# Side-chain swaps in an antibody against a Gfo/Idh/MocA-like oxidoreductase fragment

The site posed a problem of covering hydrophobic side chains while satisfying the polar backbone of a β-strand. Its strands and helices presented mostly aliphatic and aromatic residues, with charged groups in nearby loops. It belonged to a Gfo/Idh/MocA-like oxidoreductase N-terminal domain-containing protein from Pseudomonadota, and the binder was an antibody Fv.

Target sequence: MKKINVAIVGSGYSTRIFHVPFFKNDHRFNVIKFFERSTTRALAWFPNIDIVSNFEKLLTDEVDLIVISQ

Starting Fv: VH: EVQLVQSGAEVKKPGASVKVSCKASGYDFTVRPTHWVRQAPGQGLEWIGGILPTLGIIKYRQKFQGRVTMTADTSTSTVYMELSSLRSEDTAVYYCARVRYSIVFGDIDATFDVWGQGTLVTVSS VL: DVQVTQSPSSLSASVGDRVTITCRSSQSIINIFGKLLLSWYLHKPGKAPQLLIYEASNRASGVPDRFSGSGSGTDFTLTISSLQPEDFATYYCMQGYSGSYTFGQGTKVEIK

Backbone model:
């Protein structure tokens, strides 16, 4: 069964408390990218995650769902 | 190839309901929002609402809140729009449309890149 | 809600003419990525609308080069550099920002 590839935008409080636990603990989803303008906070939750600072890198055939986490 | 195929024309009386279907093919419709847009005779395009099946996210234009219900059936790759308490002003061609990006939990961007062929709903006494 | 106002409501033109249609939003429609969330659609009777321009200035796949879009802030334009017979249609702008999306009133482009 193919997982849904998720990219998460932002690495703040909502990301830590709500979005990371939700997507990390649900077998339907595979978090494959984070967007962070200047930080790498996502490595604390996904040690090998691809962190991008360019919006166009989220718009690939690989990414199924973009989650805005403010 | 990506397609949206809608159910056929409907004729209804005022006060009735109509349920229009939109079958998706060529992509995973559960992770792309599907939206509904209508055009009444002599009028422009009017957005009604949208649904993202995977997360169960649904949004309606306030004008339709309470009269519209959007659902999805993942086994048939079909989105439905049901409009109740029909009035003559609801006579329109109803289109389903797919968004380019699946973006959630923020300011949602909608750009409709693929459209169904339209379904004429006529409400007459 | 963000409103968009389209001008003119109709125009008459000949094949080969340059056509410009404007769209004005009631507020800025830029998203957190700096993208202008205005799109343009072509609509002919009996057919589904067709996406022409997204993010104010990007042509959709398969859209001829004679179609171009521009804009900043709240003022946007669609330009058809040399009108062709298949371009006689109604054109709509739409703001895709925030959760209540709105179309302009439409511009009918008719043969002169």
């Amino acid at each position: 069964m193919k997982k849904i590839n998720v990219a998460i935008v932002g690495s703040g409080y909502s990301t830590r408390i709500f979005h990371v636990p939700f997507f990390k603990n649900d077998h339907r989803f595979n978090v494959i990218k984070f967007f962070e303008r200047s930080t790498t906070r996502a490595l604390a939750w996904f040690p090998n995650i691809d962190i991008v600072s360019n919006f166009e890198k989220l718009l690939t055939d690989e990414v199924d769902l973009i989650v805005i986490s403010q | 190839e990506v397609q949206l195929v809608q159910s056929g024309a409907e004729v209804k009386k005022p006060g009735a309901s109509v349920k229009v279907s939109c079958k998706a093919s060529g992509y995973d419709f559960t992770v792309r929002p599907t939206h509904w847009v209508r055009q009444a005779p002599g009028q422009g395009l009017e957005w009604i609402g949208g649904i993202l099946p995977t997360l169960g996210i649904i949004k309606y234009r306030q004008k339709f809140q309470g009269r519209v219900t959007m659902t999805a059936d993942t086994s048939t790759s079909t989105v439905y729009m049901e409009l109740s308490s029909l009035r003559s002003e609801d006579t329109a061609v109803y289109y389903c449309a797919r968004v380019r990006y699946s973006i959630v939990f923020g300011d949602i961007d909608a750009t409709f890149d693929v459209w169904g062929q339209g379904t004429l709903v006529t409400v007459s006494s | 809600d963000v409103q968009v106002t389209q001008s003119p409501s109709s125009l008459s033109a000949s094949v080969g003419d340059r056509v410009t249609i404007t769209c004005r939003s009631s507020q800025s429609i830029i998203n957190i990525f700096g993208k202008l969330l205005l799109s343009w659609y072509l609509h002919k009777p009996g057919k589904a609308p067709q996406l022409l321009i997204y993010e104010a200035s990007n042509r959709a796949s398969g859209v001829p080069d004679r179609f171009s879009g521009s804009g900043s802030g709240t003022d946007f334009t669609l330009t058809i550099s040399s009108l062709q017979p298949e371009d006689f249609a109604t054109y709509y702008c739409m703001q895709g920002y925030s959760g209540s999306y709105t179309f302009g009133q439409g511009t009918k482009v008719e043969i002169k």

Residues were numbered sequentially along each chain, without an antibody numbering scheme. All structures and outcomes were computed predictions, and none was checked by experiment. Each step applied one or more swaps to the template, meaning the best design up to that point.

## Heavy-chain Thr54Val

The first step replaced heavy-chain Thr54, in CDR-H2, with valine. The threonine had rested against target Phe29 and formed a backbone hydrogen bond with target Arg28. When the swap was modeled, the complex was stabilized, and the variant became the template. Valine kept both contacts. Exchanging a hydroxyl for a methyl group probably suited the aromatic neighbor while preserving the branched shape.

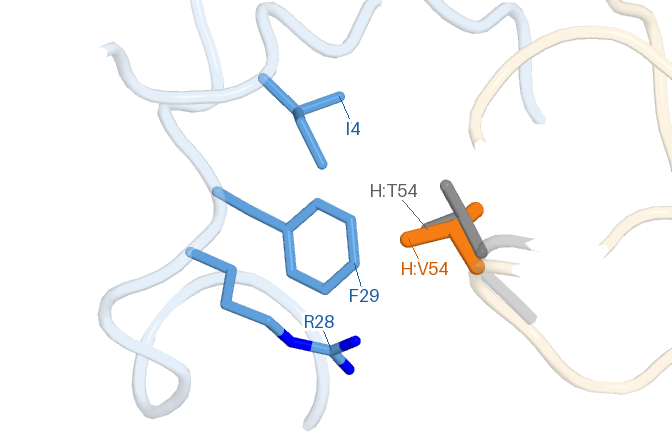
Heavy-chain Thr54Val is shown with the old side chain in gray, the new one in orange, and target Ile4, Arg28 and Phe29 in blue. Throughout, dashed lines are the polar contacts of just the one model drawn; the description keeps to bonds found in a majority of the models.

## Heavy-chain Val54Phe

The new heavy-chain Val54, in contact with target Arg28 and Phe29, was changed to phenylalanine. This amounted to a severe downgrade in predicted binding, and valine stayed. The variant could not be placed reliably on the target, perhaps because the ring exceeded the available space.

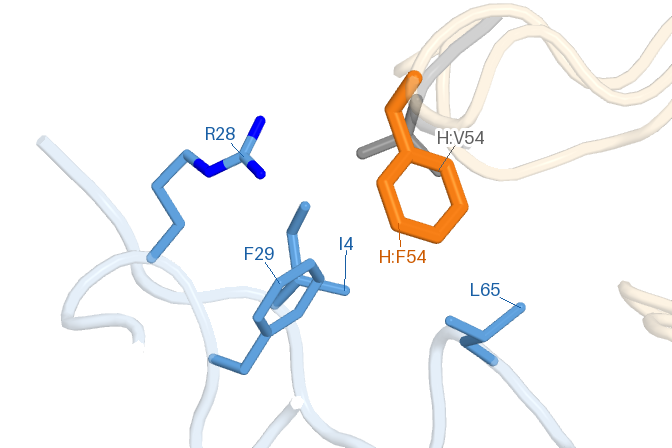
Heavy-chain Val54Phe is shown with target Ile4, Arg28, Phe29 and Leu65.

## Heavy-chain Ser102Ala

Alanine replaced heavy-chain Ser102, a CDR-H3 residue that lay against target Leu65 and paired with the backbone of target Ile66. In silico, the swap lowered affinity, so it was set aside. Both interactions persisted, leaving the loss unexplained by the contacts.

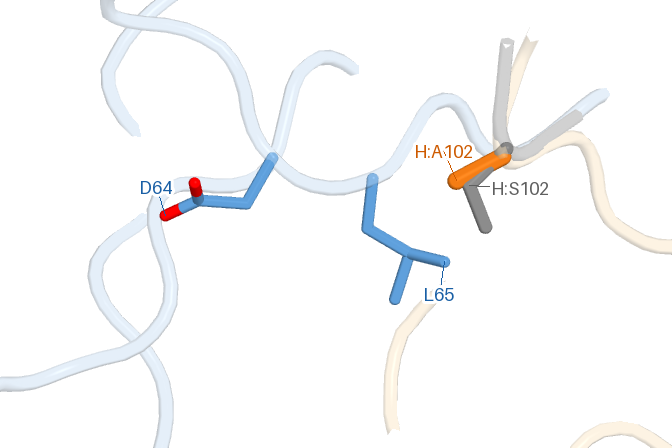
Heavy-chain Ser102Ala appears with target Asp64 and Leu65.

## Heavy-chain Leu55Trp

Heavy-chain Leu55, in CDR-H2, sat against the helical target residues Phe22 and Phe23 before being swapped for tryptophan. There was reason to expect much weaker binding, and leucine was retained. No dependable binding geometry emerged. The rigid indole may have been too large for this aromatic patch.

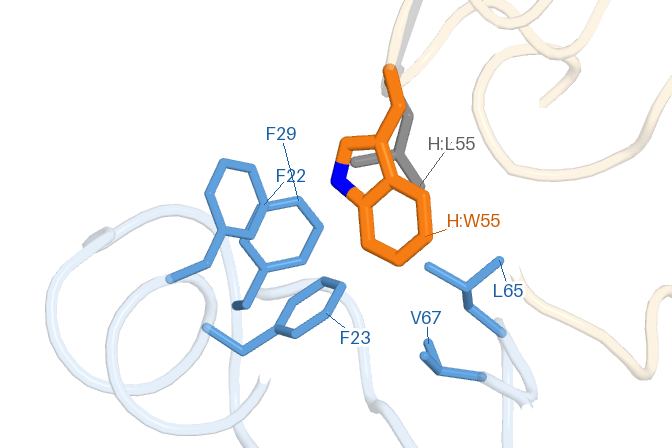
Heavy-chain Leu55Trp is laid onto the earlier design's pose, with target Phe22, Phe23 and Phe29.

## Heavy-chain Gly106Asp

Heavy-chain Gly106, in CDR-H3, only grazed target Ile68 and was changed to aspartate. With this swap introduced, the computed verdict for binding was impairment, and glycine stayed. Aspartate made fuller contact with target Ile68, but partly desolvating a carboxylate against hydrocarbon may have cost more than the contact returned.

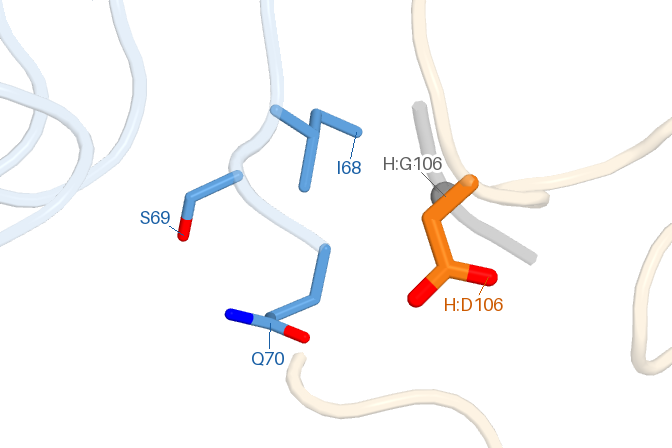
Heavy-chain Gly106Asp is shown with target Ile68, Ser69 and Gln70.

## Heavy-chain Ile103Val

Heavy-chain Ile103, which contacted the target strand at Ile66 and Ile68 from CDR-H3, was shortened to valine. Compared with the template, the variant showed a predicted gain in affinity and was carried forward.

Valine retained both partners. Heavy-chain Ile108 now reached target Leu59 and Ile66, and light-chain Phe33 reached target Leu58. Meanwhile, heavy-chain Val104 left target Leu65, and light-chain Lys35 lost its salt bridge to target Glu56. Removing one carbon apparently let neighboring hydrophobic groups settle closer.

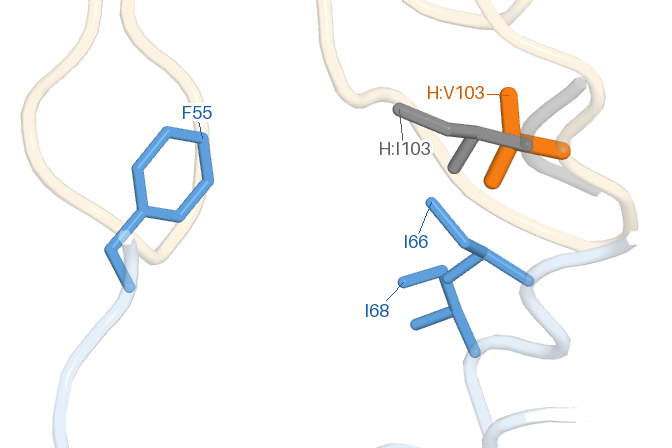
Heavy-chain Ile103Val appears with target Phe55, Ile66 and Ile68.

## Light-chain Ile32Leu

Leucine replaced light-chain Ile32, a CDR-L1 residue with a backbone hydrogen bond to target Arg37. The modeled complex was destabilized, and the swap was dropped. Leucine lacked that bond and merely brushed target Val9, Arg37 and Ile68. Moving the side-chain branch point may have shifted the loop.

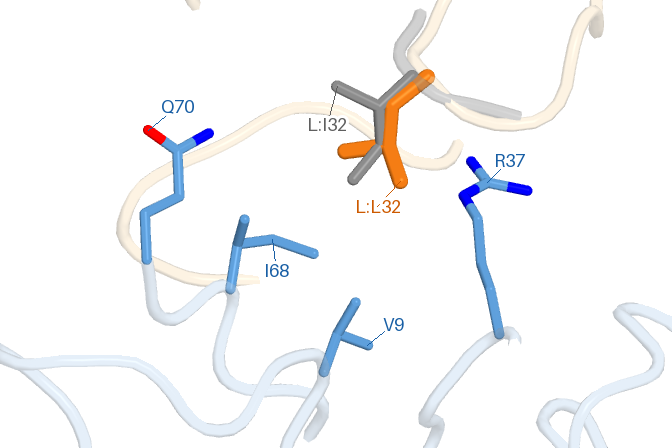
Light-chain Ile32Leu is shown with target Val9, Arg37, Ile68 and Gln70.

## Light-chain Ile32Thr

The same light-chain Ile32, hydrogen-bonded to target Arg37, was next changed to threonine. The prediction read as a downgrade to binding, so isoleucine remained. The bond survived, but heavy-chain Ile108 lost target Leu59 and light-chain Phe33 lost target Leu58. Keeping the bond was apparently insufficient when packing elsewhere loosened.

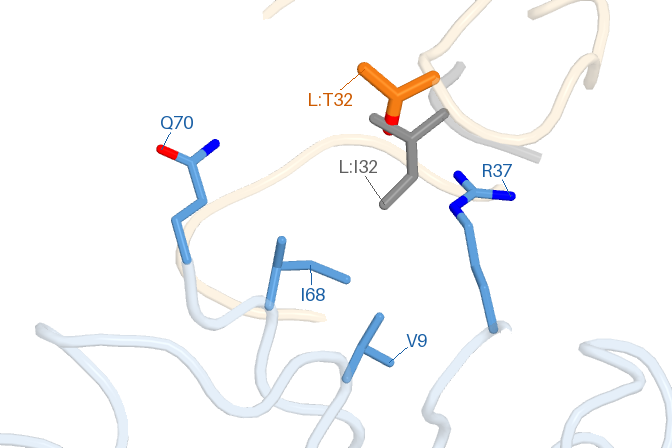
Light-chain Ile32Thr appears with target Val9, Arg37, Ile68 and Gln70.

## Light-chain Phe33Ile

Light-chain Phe33, in CDR-L1, nestled among target Val9, Phe35, Phe55 and Leu58 and was swapped for isoleucine. In silico, affinity fell, and the template was kept.

Of those partners, isoleucine held only Phe55, suggesting that the ring was needed to span the patch. Heavy-chain Ile108 also lost target Leu59 and Ile66, although heavy-chain Val104 regained target Leu65. Light-chain Lys35 traded contact with target Phe55 for the salt bridge to target Glu56.

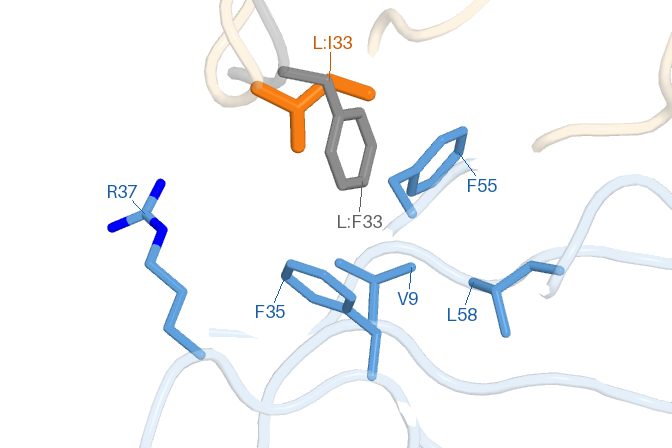
Light-chain Phe33Ile is shown with target Val9, Phe35, Phe55 and Leu58.

## Heavy-chain Ser102Ala and Val104Ala

Two CDR-H3 residues became alanine together. Heavy-chain Ser102 had touched target Leu65 and paired with the backbone of target Ile66. Heavy-chain Val104 had touched target Val67 and paired with the backbones of target Ile66 and Ile68. The model gave reason to expect stronger binding, and both swaps entered the template.

The backbone hydrogen bonds remained, while packing against target Leu65 and Val67 disappeared at these positions. Heavy-chain Tyr101 gained target Phe55, and heavy-chain Ile108 lost target Leu59. Smaller side chains may have let the paired strands sit more comfortably. Ser102Ala alone had been unfavorable on an earlier template and Val104Ala was never tried alone, so the gain could be assigned only to the pair.

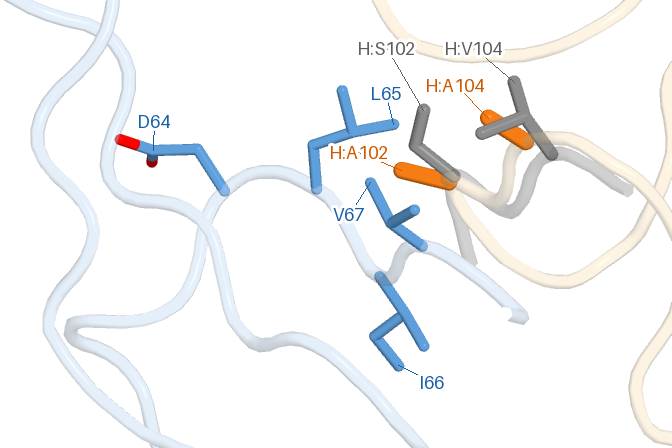
Heavy-chain Ser102Ala and Val104Ala appear with target Asp64, Leu65, Ile66 and Val67.

## Heavy-chain Val103Ile

Heavy-chain Val103, lying against target Ile66 and Ile68, was returned to isoleucine between the new alanines. The predicted verdict was severe impairment, and valine stayed. Isoleucine kept only target Ile68, and heavy-chain Tyr101 lost target Phe55, although the light-chain Lys35 salt bridge returned. The extra carbon again seemed to hinder close packing.

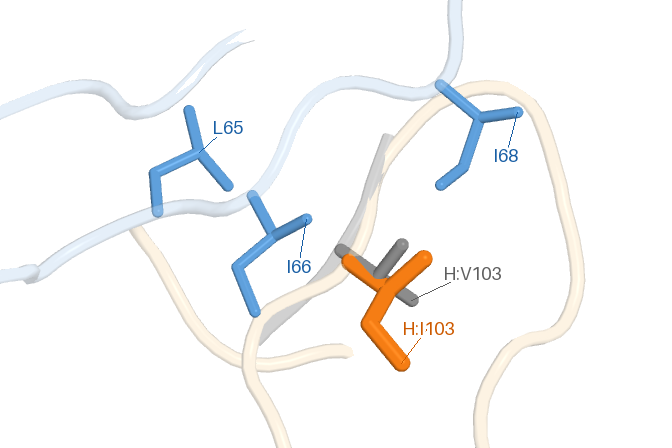
Heavy-chain Val103Ile is shown with target Leu65, Ile66 and Ile68.

## Heavy-chain Tyr101Phe

Phenylalanine replaced heavy-chain Tyr101, a CDR-H3 residue resting on target Phe55 and Leu59. Relative to the template, predicted affinity was essentially unchanged, and the swap was not adopted. Both contacts remained, and heavy-chain Phe105 additionally reached target Ile68. The tyrosine hydroxyl appeared to contribute little.

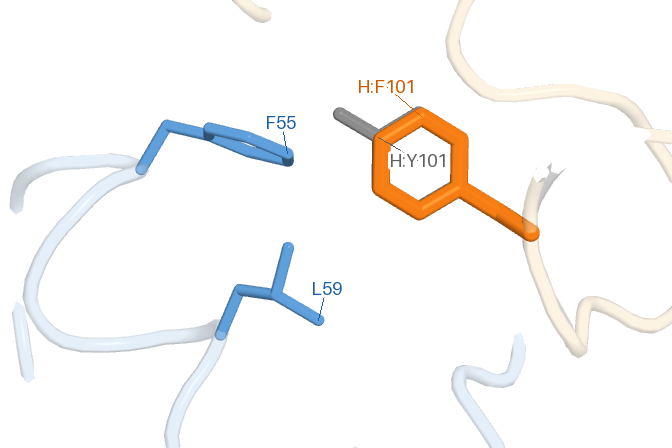
Heavy-chain Tyr101Phe appears with target Phe55 and Leu59.

## Heavy-chain Tyr101Lys

Heavy-chain Tyr101, still against target Phe55 and Leu59, was then changed to lysine. When this was modeled, the complex was strongly destabilized, and tyrosine was retained.

Lysine only skimmed target Leu59. Heavy-chain Val103 lost target Ile66 and light-chain Phe33 lost target Leu58, while heavy-chain Ile108 gained target Ile68 and the light-chain Lys35 salt bridge re-formed. A flexible, charged chain probably could not replace the flat hydrophobic face shared by tyrosine and phenylalanine.

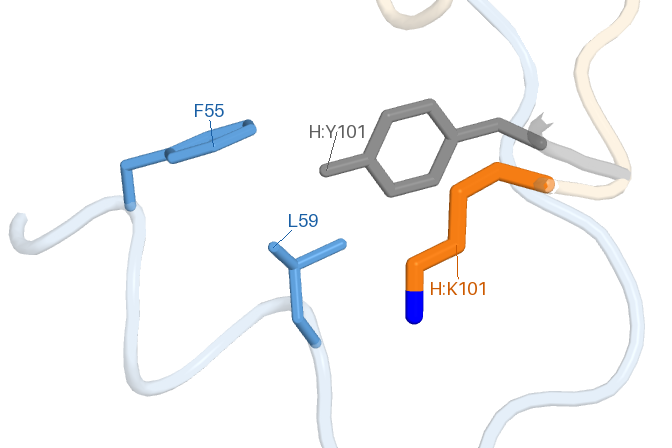
Heavy-chain Tyr101Lys is shown with target Phe55 and Leu59.

## Heavy-chain Phe105Asp

Heavy-chain Phe105, in CDR-H3, bridged target His19 in a helix and target Val67 in a strand before being swapped for aspartate. This counted as a major downgrade in predicted binding and was discarded.

Aspartate formed a backbone hydrogen bond with target Ile68 but lost both of the ring's partners. Heavy-chain Tyr101 and Val103 also lost target Phe55 and Ile66, respectively. The lost hydrophobic burial apparently outweighed the gains, which included the light-chain Lys35 salt bridge.

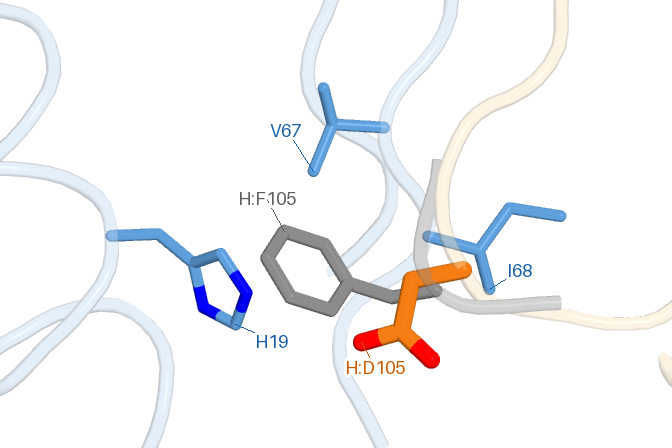
Heavy-chain Phe105Asp appears with target His19, Val67 and Ile68.

## Light-chain Ile32Gln

Glutamine replaced light-chain Ile32, which by now made only glancing contact with target Val9, Arg37 and Gln70. In silico, affinity was about the same, and the template stood. The backbone hydrogen bond to target Arg37 returned and heavy-chain Phe105 gained target Ile68, but heavy-chain Ile108 lost target Ile66. These changes may have offset one another.

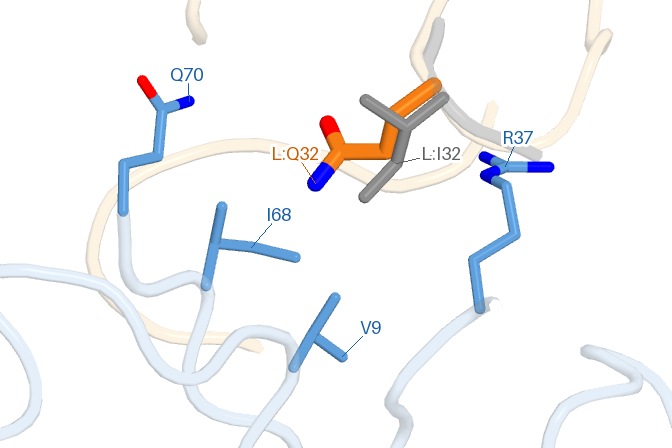
Light-chain Ile32Gln is shown with target Val9, Arg37, Ile68 and Gln70.

## Heavy-chain Val31Lys

Heavy-chain Val31, in CDR-H1, contacted target Ile4 and was changed to lysine. There was reason to expect far weaker binding, so valine stayed.

Lysine lay against target Asp64 and formed a salt bridge with it. Heavy-chain Val54 moved from target Phe29 to Ile4, and heavy-chain Leu55 from target Phe22 and Phe23 to Leu65. The new charge pair seemed to come at the cost of displacing CDR-H2 from its aromatic patch.

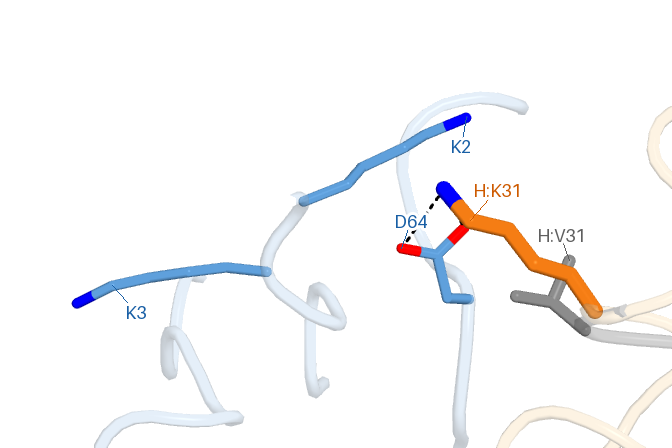
Heavy-chain Val31Lys is shown with the old binder laid onto the new pose, beside target Lys2, Lys3 and Asp64.

## Heavy-chain Leu55Met and Ile108Thr

Methionine replaced heavy-chain Leu55, which touched target Phe22, Phe23 and Phe29, while threonine replaced heavy-chain Ile108 of CDR-H3, which touched target Phe55 and Ile66. With both introduced, the computed verdict was a large impairment, and neither was kept.

Methionine lost target Phe29, and threonine contacted target Ile68 in place of the former partners. Heavy-chain Val103 lost target Ile66, and the light-chain Lys35 salt bridge returned. Poorer hydrophobic coverage was a plausible cause, but the effects of the two swaps could not be separated.

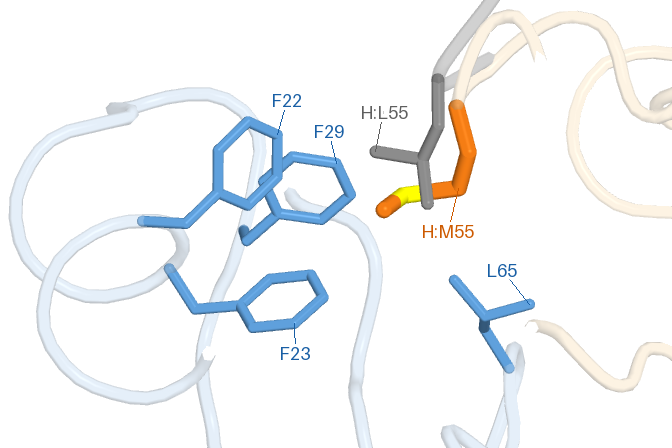
Heavy-chain Leu55Met appears with target Phe22, Phe23, Phe29 and Leu65.

## The resulting design and the target's preferences

The best design carried heavy-chain Thr54Val, Ser102Ala, Ile103Val and Val104Ala. It was predicted to bind far better than the starting Fv, and its interface was modeled with confidence.

Final Fv: VH: EVQLVQSGAEVKKPGASVKVSCKASGYDFTVRPTHWVRQAPGQGLEWIGGILPVLGIIKYRQKFQGRVTMTADTSTSTVYMELSSLRSEDTAVYYCARVRYAVAFGDIDATFDVWGQGTLVTVSS VL: DVQVTQSPSSLSASVGDRVTITCRSSQSIINIFGKLLLSWYLHKPGKAPQLLIYEASNRASGVPDRFSGSGSGTDFTLTISSLQPEDFATYYCMQGYSGSYTFGQGTKVEIK

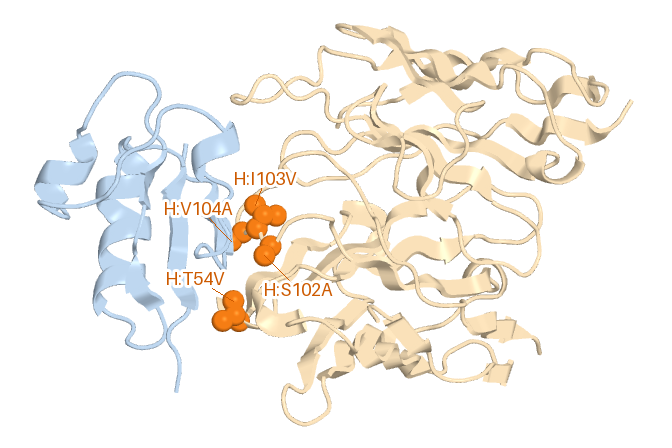
The whole final complex is shown with the target in pale blue, the binder in pale orange, and side chains differing from the start as orange spheres.

The predictions favored a CDR-H3 that paired its backbone with target Ile66 and Ile68, using compact heavy-chain Ala102, Val103 and Ala104. Around this core they favored aromatic rings: tyrosine or phenylalanine at heavy-chain 101 against target Phe55 and Leu59, heavy-chain Phe105 against target His19 and Val67, and light-chain Phe33 among target Val9, Phe35, Phe55 and Leu58. Moderately sized aliphatic residues completed the interface, with heavy-chain Val31 on target Ile4, heavy-chain Val54 and Leu55 on the target's Phe22, Phe23 and Phe29 patch, and heavy-chain Ile108 on target Phe55 and Ile66. Light-chain 32 accepted isoleucine or glutamine, whereas leucine and threonine fared worse.

The predictions disfavored bulky rings at heavy-chain 54 and 55, isoleucine at heavy-chain 103, and the charged residues tried at heavy-chain 31, 101, 105 and 106. Overall, they favored preserving close hydrophobic packing over trading it for a salt bridge.